The target was an Archease domain-containing protein.

Target sequence: MVKYELLEGITADVGIRAFGRTPEELFANAGYALFDLLVENLEDVRPEVEVEVELEAEGWEDLLVGWLRELLYLYEVRREVLCEFEVEEIDERHVSALCRGEELDPERHIPGMEIKAVTYHNLSVVRQDGWRAEVVFDV

Starting binder sequence: MSALKKRMLALLEADPNASEEEKQRIAALIRESNSPAYVVRVIIRRPDKKGKGKYYRITYLSFGFFSADGEFYEVRVVEEEDEDDQ

Predicted starting complex, target first:
């Protein structure tokens, strides 16, 4: 099972479709997808910094947007480049996760896509023989 | 009022950096919102640059929501910064 794929037919922005056998795996793979877009050489990122994230929302879509927006903030403002995503507990109102990465190093990390925002355009989280989410980023 | 909105209002009231006027304005936006919202707590643990098994720790709470007009608002409250000597 692939972690994510790019949505087609989006001209000005970028969309992803993320997959998981469980909601834990779905959110982990969505986080991975975000950073794989943000950093060209994600495989070179070292899992030295630990980041615990505990988030509450009302429903799967709000939870996913909050999850991805907070991860984007960690990259953009806190300069944490995350490469490992371990979702420990999740339901439609709460996610608890342990992520790992390192402080952004301009000499080692190659920036990828510039993402301005996680949007609600075409947002979906669907459970049907597994889990799937579609998200559009404003770039 | 939902439990999530109550938590957002409590965090807003506790923010030491916002004026009462700013708190009242944002509180009105929260109460009027029918749009998505979330509350998050984050703990960042960085290893000491000297590699002695120490961690620098930042803990913060924040919330985000979309107003009725679809604009995004976010408040962040830093709770503590310290070294974790383990």
């Amino acid at each position: 099972m692939v972690k994510y794929e790019l949505l087609e037919g989006i001209t000005a922005d970028v969309g992803i479709r993320a997959f998981g056998r469980t909601p834990e795996e779905l959110f982990a793979n969505a986080g991975y997808a975000l950073f794989d877009l943000l950093v060209e050489n994600l495989e070179d990122v070292r899992p030295e910094v630990e980041v615990e994230v505990e988030l509450e929302a009302e429903g799967w879509e709000d939870l996913l947007v909050g999850w991805l927006r907070e991860l984007l903030y960690l990259y953009e403002v806190r300069r944490e480049v995350l490469c490992e995503f371990e979702v420990e507990e999740i339901d439609e109102r709460h996610v608890s996760a342990l992520c790992r990465g390192e402080e952004l190093d301009p000499e080692r990390h190659i920036p990828g896509m510039e993402i301005k925002a996680v949007t609600y355009h075409n947002l979906s989280v669907v459970r049907q023989d597994g889990w799937r989410a579609e998200v559009v980023f404003d770039v | 009022m939902s439990a999530l909105k109550k938590r957002m209002l409590a965090l807003l009231e506790a923010d030491p950096n916002a004026s009462e006027e700013e708190k009242q304005r944002i509180a009105a936006l929260i109460r009027e919102s029918n749009s998505p919202a979330y509350v998050v707590r984050v703990i960042i643990r960085r290893p000491d640059k000297k590699g002695k098994g120490k961690y620098y720790r930042i803990t913060y709470l924040s919330f985000g929501f979309f107003s009725a007009d679809g604009e995004f608002y976010e408040v962040r409250v830093v709770e503590e910064e310290d070294e974790d000597d383990q």

All structures and outcomes described here were predicted by computation, and none was measured in an experiment.

## Candidate 1

The first candidate combined R7W, Y38Q, V40L and Y60L. In the binder's helix, R7 formed a salt bridge with target E56. On its first strand, Y38 lay against target L55, G66 and R69, and V40 against target L55 and E70. Y60, on its second strand, hydrogen-bonded to target E70 and met target Y73.

This variant was predicted to be a far weaker binder, so the starting design remained the current lead. It could not be placed reliably on the target. Replacing both tyrosines may have removed important packing, but no single edit could be blamed.

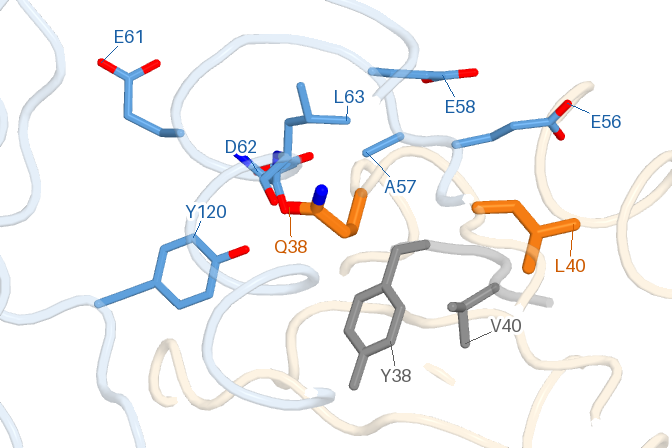
Y38Q and V40L, overlaid on the earlier pose near target E56, A57, E58, D62 and Y120, with old side chains gray, new ones orange and target residues blue. Throughout, dashed lines are the polar contacts of just the one model drawn; the description keeps to bonds found in a majority of the models.

## Candidate 2

I43V shortened a first-strand residue that rested against target E52 and shared a backbone hydrogen bond with it. The predicted consequence was strengthened binding, and I43V was carried into the current lead.

Valine kept the backbone bond and gave up the packing, while binder Y38 gained a hydrogen bond to target R69. Both side chains are β-branched and suit a strand, which probably preserved the pairing, but the local contacts did not explain the gain.

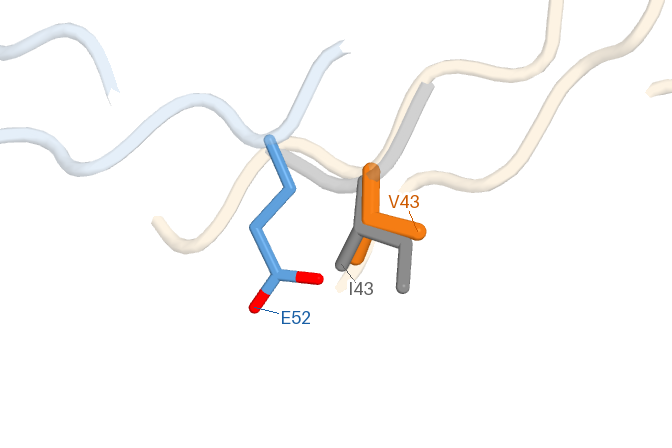
I43V beside target E52.

## Candidate 3

A37P changed the loop just before the first strand, where alanine only grazed target E56, A57, E58, D62 and Y120. For this binder, the edit greatly hindered predicted binding and was dropped.

Proline made the same faint contacts. Binder V42 gained packing against target V53, but binder Y38 lost its hydrogen bond to target R69. Proline's rigid ring may have constrained the turn into the strand.

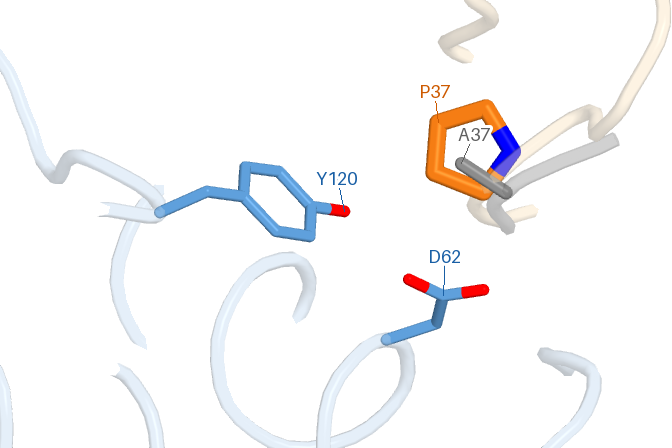
A37P near target D62 and Y120.

## Candidate 4

Y38S removed the first-strand ring that covered target L55, V65 and G66 and hydrogen-bonded to target R69. As a variant of the current lead, it was modelled as a much weaker binder and was set aside.

Serine only brushed target E56 and A57. Binder S2 also lost its hydrogen bond to target E58, though binder V42 reached target V53. In this lead, the ring probably helped by spanning the space between the target's strand and helix.

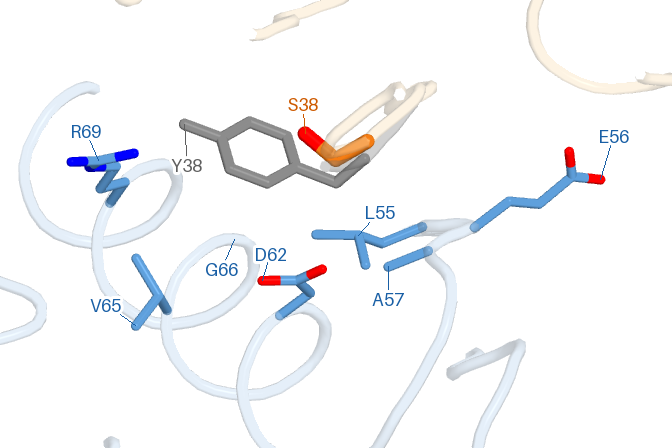
Y38S with target L55, V65, G66 and R69.

## Candidate 5

L4H, P36Y, I58Y and F72V came together. In the binder's helix, L4 leaned on target E56, A57 and E58. Loop residue P36 skimmed target E58 and D62, second-strand I58 skimmed target R78, and third-strand F72 lay against target R69. The computed consequence was greatly weakened binding, and the lead was unchanged.

H4 no longer pressed on target E56, while Y36 settled against target D62 and Y120. Y58 and V72 kept their predecessors' partners. Poorer hydrophobic packing at positions 4 and 72 may have outweighed the added loop contact.

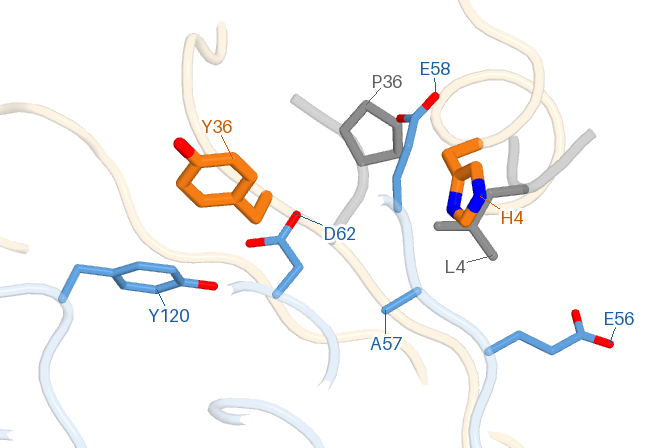
L4H and P36Y with target E56, A57, E58, D62 and Y120.

## Candidate 6

E79Y replaced a third-strand glutamate that formed a salt bridge with target R78. The edit hindered predicted binding and was not kept.

Tyrosine found no lasting partner on the target. Binder S62 gained a hydrogen bond to target E70, and binder S2 lost its bond to target E58. The likely cost was the missing negative charge opposite the target's arginine.

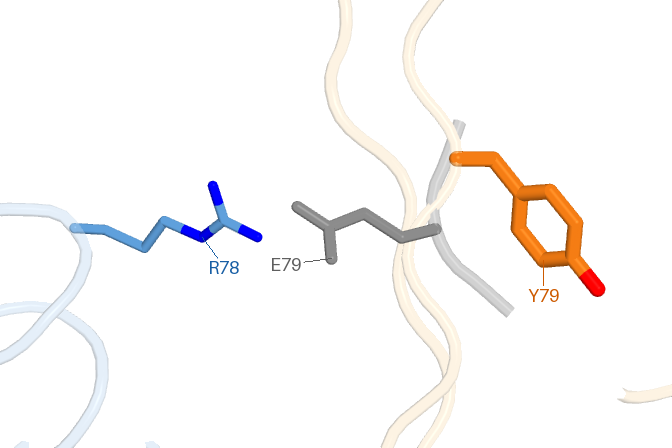
E79Y near target R78.

## Candidate 7

This candidate carried R7S, V40Y, R41Y and I44L. Binder R7 paired with the charge of target E56. Along the first strand, V40 met target L55 and E70, R41 bonded to the backbone of target E54, and I44 nestled among target V51, L74 and R78.

The variant was predicted to bind far more weakly and was discarded. No dependable arrangement of the complex emerged. Tyrosine may have been too bulky for position 40, although the edits were not separated.

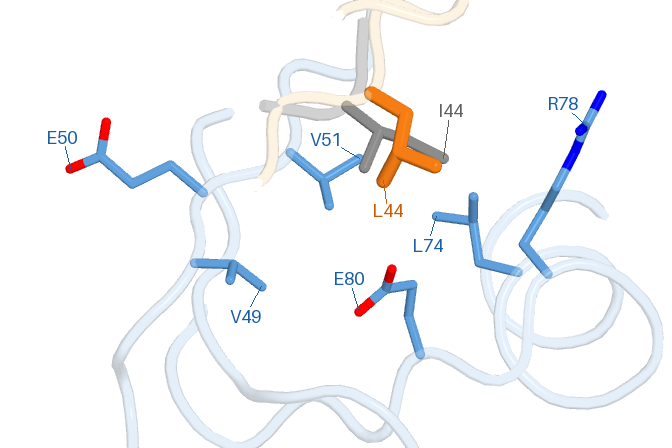
I44L among target V51, L74 and R78.

## Candidate 8

R7M, F66D, R76L and E79F were made together. Binder R7, R76 and E79 formed salt bridges with target E56, E70 and R78, respectively. Third-strand R76 also lay along target Y73, and second-strand F66 against target Y120. The modelled consequence was sharply weakened binding, so the lead stood.

M7, D66 and L76 made only glancing contacts, and F79 made none that lasted. Binder S2 and Y38 lost their hydrogen bonds to the target. New packing by binder P36 and V42 apparently could not offset the lost charge pairs and aromatic contact.

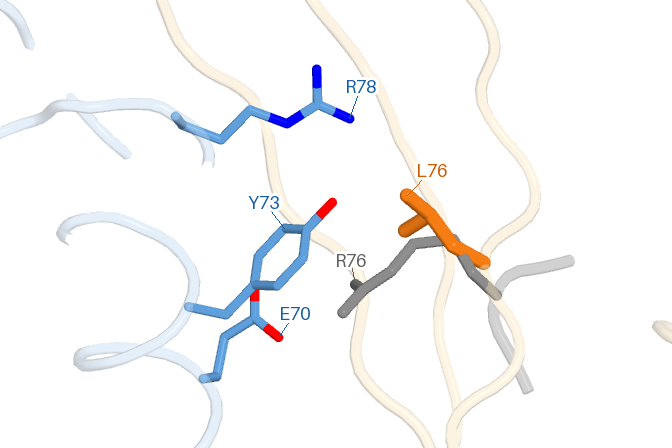
R76L with target E70, Y73 and R78.

## Candidate 9

The edits were V40P, R45Q, S62T and E79Q. On the first strand, V40 contacted target L55 and E70, and R45 bonded to the backbone of target E50. Second-strand S62 grazed target E70, while E79 paired with target R78. For this binder, the set severely hindered predicted binding and was dropped.

The binder's position became uncertain. Proline lacks an amide hydrogen and fits strands poorly, making V40P a plausible cause, though the lost charge at position 79 may also have mattered.

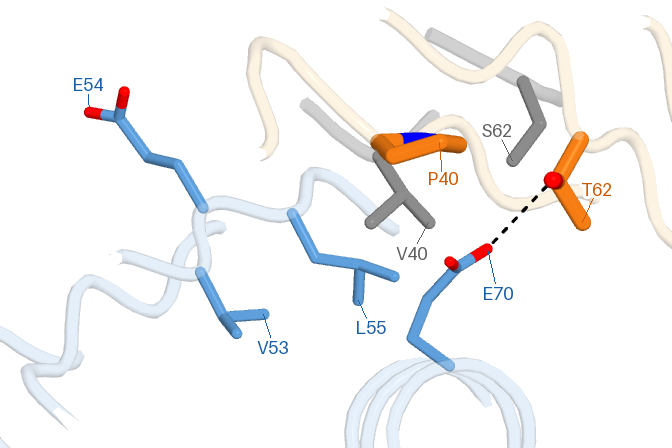
V40P and S62T near target V53, E54, L55 and E70.

## Candidate 10

V42R altered the middle of the first strand, where valine sat against target E70. The variant was computed to be a much weaker binder than the current lead and was not retained.

It yielded no trustworthy bound structure. Although arginine can pair with glutamate, there was probably too little room here for a long, charged side chain beside the target's helix.

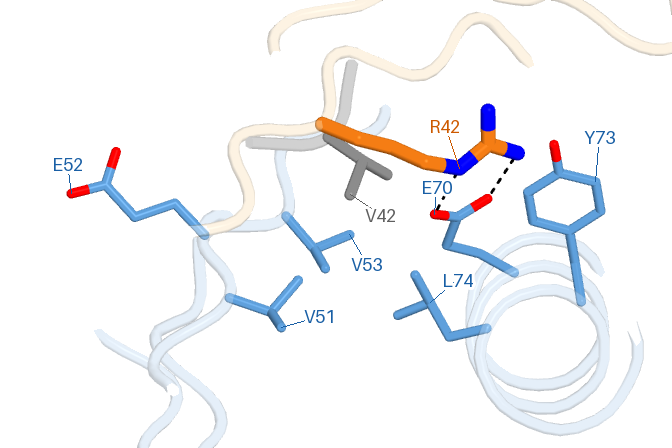
V42R with target V53, E70, Y73 and L74.

## Candidate 11

This candidate combined L4F, Y38N, I44V and R76V. Binder L4 touched target E56 to E58, and Y38 engaged target L55, V65, G66 and R69. Binder I44 met target V51, L74 and R78, and R76 engaged target E70 and Y73. The predicted consequence was a large loss of binding, and no edit was kept.

F4 preserved the helix contacts, but N38 and V76 scarcely reached the target, and V44 retained only target V51. Binder S2 lost its hydrogen bond too. The shorter side chains probably loosened the hold on the target's helix.

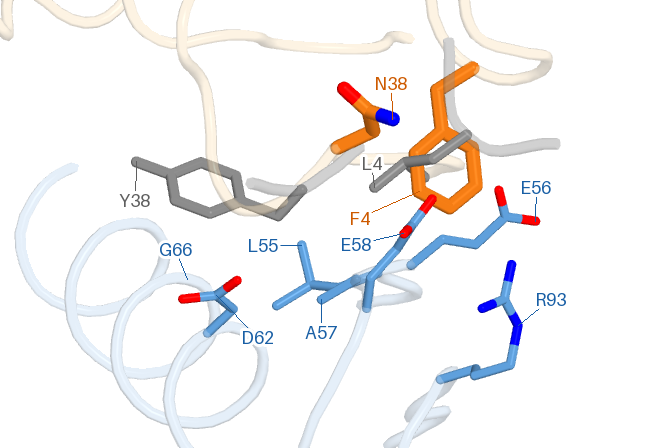
Y38N and L4F with target L55, E56, A57, E58 and G66.

## Candidate 12

Y38A trimmed the tyrosine that rested on target L55, V65 and G66 and bonded to target R69. The edit strongly hindered modelled binding, leaving the lead as it was.

Alanine held on to target L55 alone, and binder R46 gained a salt bridge with target E103. As with serine, a small side chain seemed unable to replace the ring's reach in this lead.

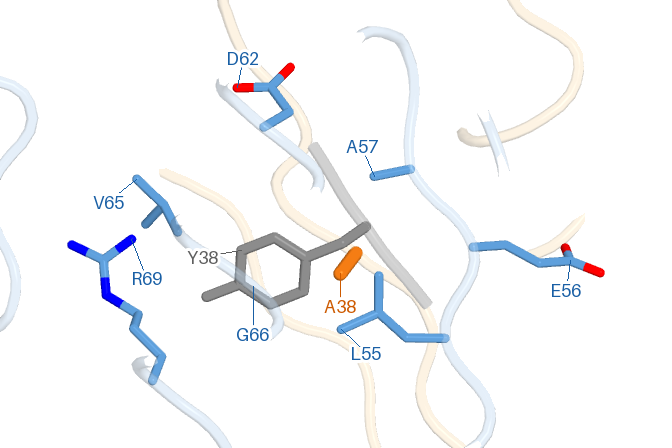
Y38A with target L55, V65, G66 and R69.

## Candidate 13

Y38I, I44L, F66Y and R76E were tried together. Binder Y38 and I44 each spanned the target's strand and helix, F66 met target Y120, and R76 formed a salt bridge with target E70. This variant was expected to be a far weaker binder and was set aside.

Its placement was too uncertain to assign contacts. Putting glutamate near target E70 may have turned attraction into repulsion, compounding the altered packing at positions 38 and 44.

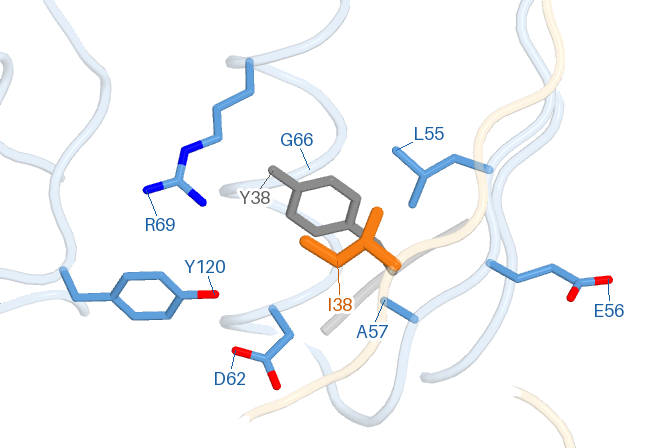
Y38I near target L55, G66, R69 and Y120.

## Candidate 14

V42P replaced the first-strand valine lying against target E70. The computed consequence was much weaker binding, so valine stayed.

Proline only skimmed target E52. Binder R41 gained salt bridges with target E54 and E56, while binder S2 lost its bond to target E58. Proline probably distorted the strand, and together with V42R, the result suggested a need for a compact, strand-favoring residue.

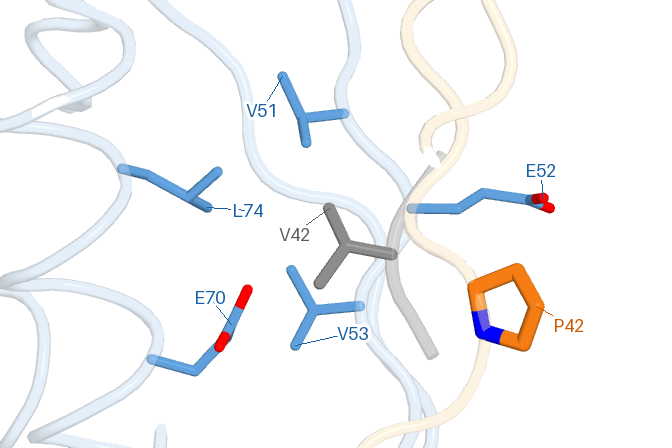
V42P with target E52, V53, E70 and L74.

## Candidate 15

The edits were P36G, A37L, V39I and F63L. Loop residues P36 and A37 lightly touched the region around target E58 and D62. First-strand V39 bonded to the backbone of target E56, and second-strand F63 had no stable target contact. For this binder, the set helped predicted binding, and all four edits joined I43V in the current lead.

The G36 backbone hydrogen-bonded to target D62 and Y120. L37 still touched only lightly, I39 kept the backbone bond, and L63 remained unengaged. Binder R76 traded its salt bridge with target E70 for a hydrogen bond to target Y73, nearing the like charge of target R78, and binder Y38 lost its bond to target R69. Glycine's flexibility may have let the loop settle onto the target, but no edit was tested alone.

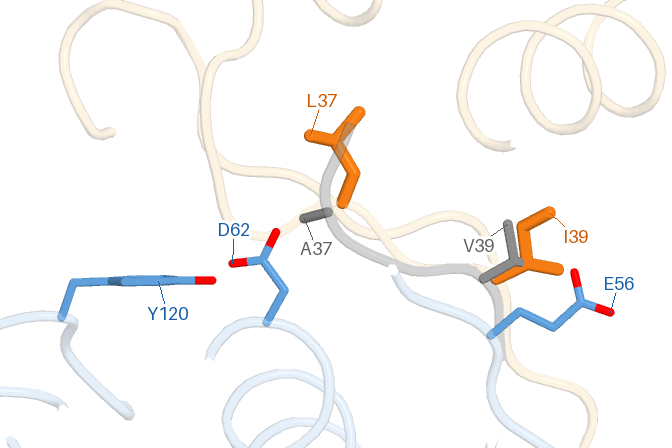
A37L and V39I near target E56, D62 and Y120.

## Candidate 16

I39V, V40K, I44V and E74D came together. Binder I39 paired with the backbone of target E56, V40 met target L55 and E70, and I44 met target V51, L74 and R78. Third-strand E74 sat near the like charge of target E70. The variant was modelled as a far weaker binder and was discarded.

V39 kept the backbone bond, K40 added a salt bridge with target E70, and D74 withdrew from the target. V44 again retained only target V51. Lost packing there, or the cost of partly burying lysine, may have outweighed the better charge pairing.

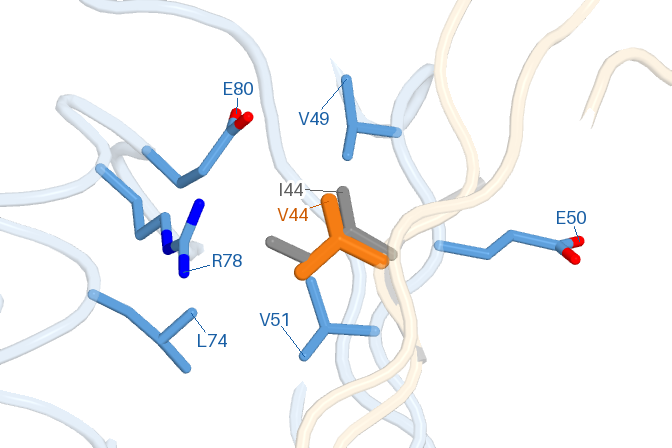
I44V among target V51, L74 and R78.

## Candidate 17

V43N changed the first-strand residue whose backbone bonded to target E52. The predicted consequence was greatly weakened binding, and the lead kept valine.

N43 bonded to the backbone of target E56 instead. Binder G36 lost its bond to target D62, and binder F66 left target Y120. The strand had apparently slipped out of register, perhaps because asparagine favors strands less than valine or isoleucine does.

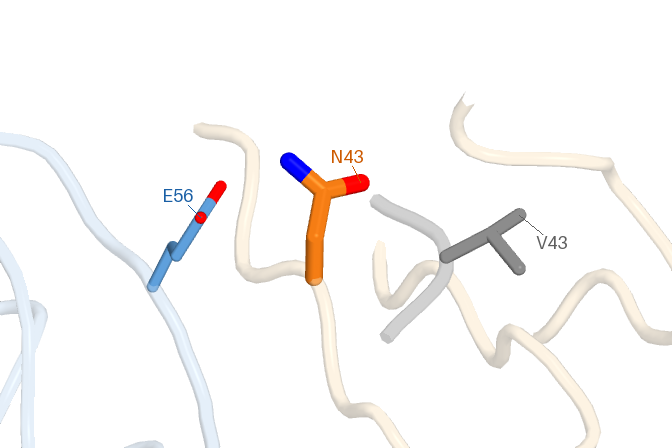
V43N beside target E56, with the old binder overlaid on the new pose.

## Candidate 18

Y38S was tried again, now in a lead where the tyrosine lay against target L55 and G66 without bonding to target R69. The edit was roughly binding-neutral in the prediction, and the lead kept Y38.

Serine merely brushed target L55, E56 and A57. Binder R45 gained a salt bridge with target E50, while binder G36 lost its bond to target D62. The same edit had been very costly earlier, so the altered neighboring loop may have made the ring less important.

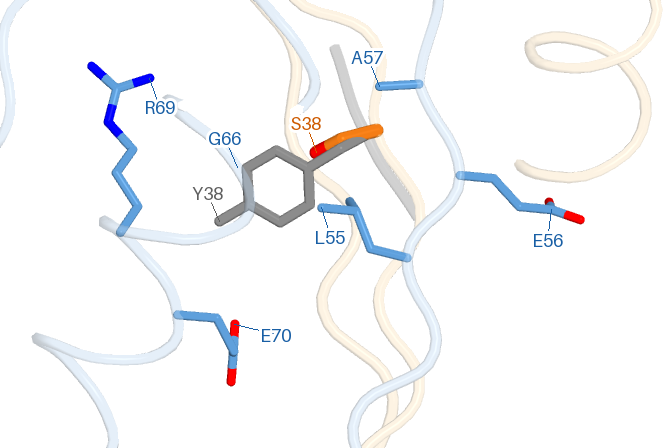
Y38S with target L55, E56, A57, G66 and R69.

## Candidate 19

This candidate carried A3L, R46Y, E74N and R76Y. Helix residue A3 grazed target E58, and first-strand R46 rested on target V49 while forming a salt bridge with target E80. Binder E74 lay near target E70, and R76 bonded to and leaned on target Y73, close to target R78. The variant was predicted to be a weaker binder and was not kept.

Y46 met target V49 and E103 and hydrogen-bonded to target E80. L3 and N74 made only faint contacts, and Y76 made none that persisted. Losing the arginines' interactions probably cost more than relieving the like charges gained.

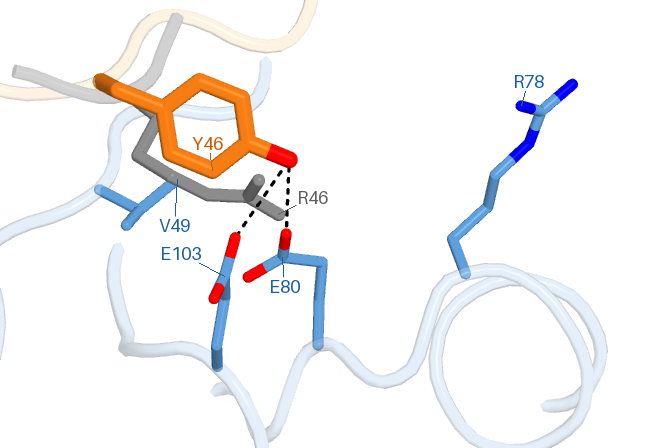
R46Y with target V49, R78, E80 and E103.

## The resulting design

The best design was candidate 15, which carried P36G, A37L, V39I, I43V and F63L. It was predicted to bind far better than the starting design, with a confidently modelled interface.

Final binder sequence: MSALKKRMLALLEADPNASEEEKQRIAALIRESNSGLYIVRVVIRRPDKKGKGKYYRITYLSLGFFSADGEFYEVRVVEEEDEDDQ

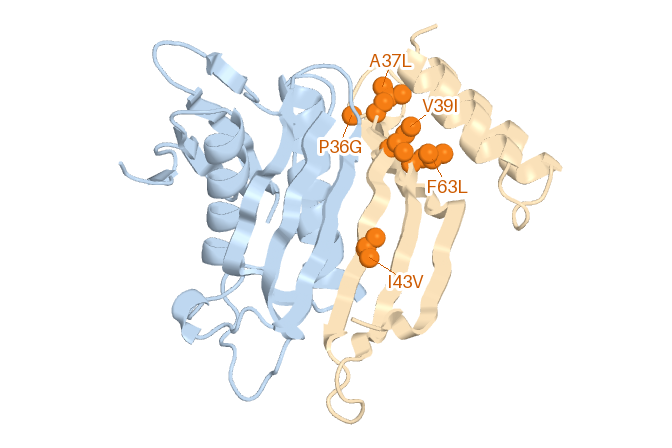
The whole final complex, with the target pale blue, the binder pale orange and side chains that differ from the start as orange spheres.

## What the predictions favored

The predictions favored a binder strand paired with the target's, with the backbones of binder positions 39, 41, 43 and 45 bonded to target E56, E54, E52 and E50. They preferred β-branched hydrophobic side chains along it: valine at 40, 42 and 43, and isoleucine at 44, which reached target L74 and R78 where valine did not. In the preceding loop, glycine at 36 was favored as part of a group of edits. Tyrosine at 38 mattered greatly before those edits and little afterward.

Around this strand, the favored design placed L4 against target E56 to E58, and aromatic Y60, F66 and F72 against target Y73, Y120 and R69, respectively. It matched binder R7, R46 and E79 with the opposite charges of target E56, E80 and R78, and kept R76 against target Y73. Of these surrounding positions, only 79 was tested alone.

The predictions disfavored proline at 37 or within the pairing strand, asparagine at 43, and loss of the acid at 79. They also disfavored long, charged side chains at 42 and possibly 40, even with target E70 nearby to offer a salt bridge.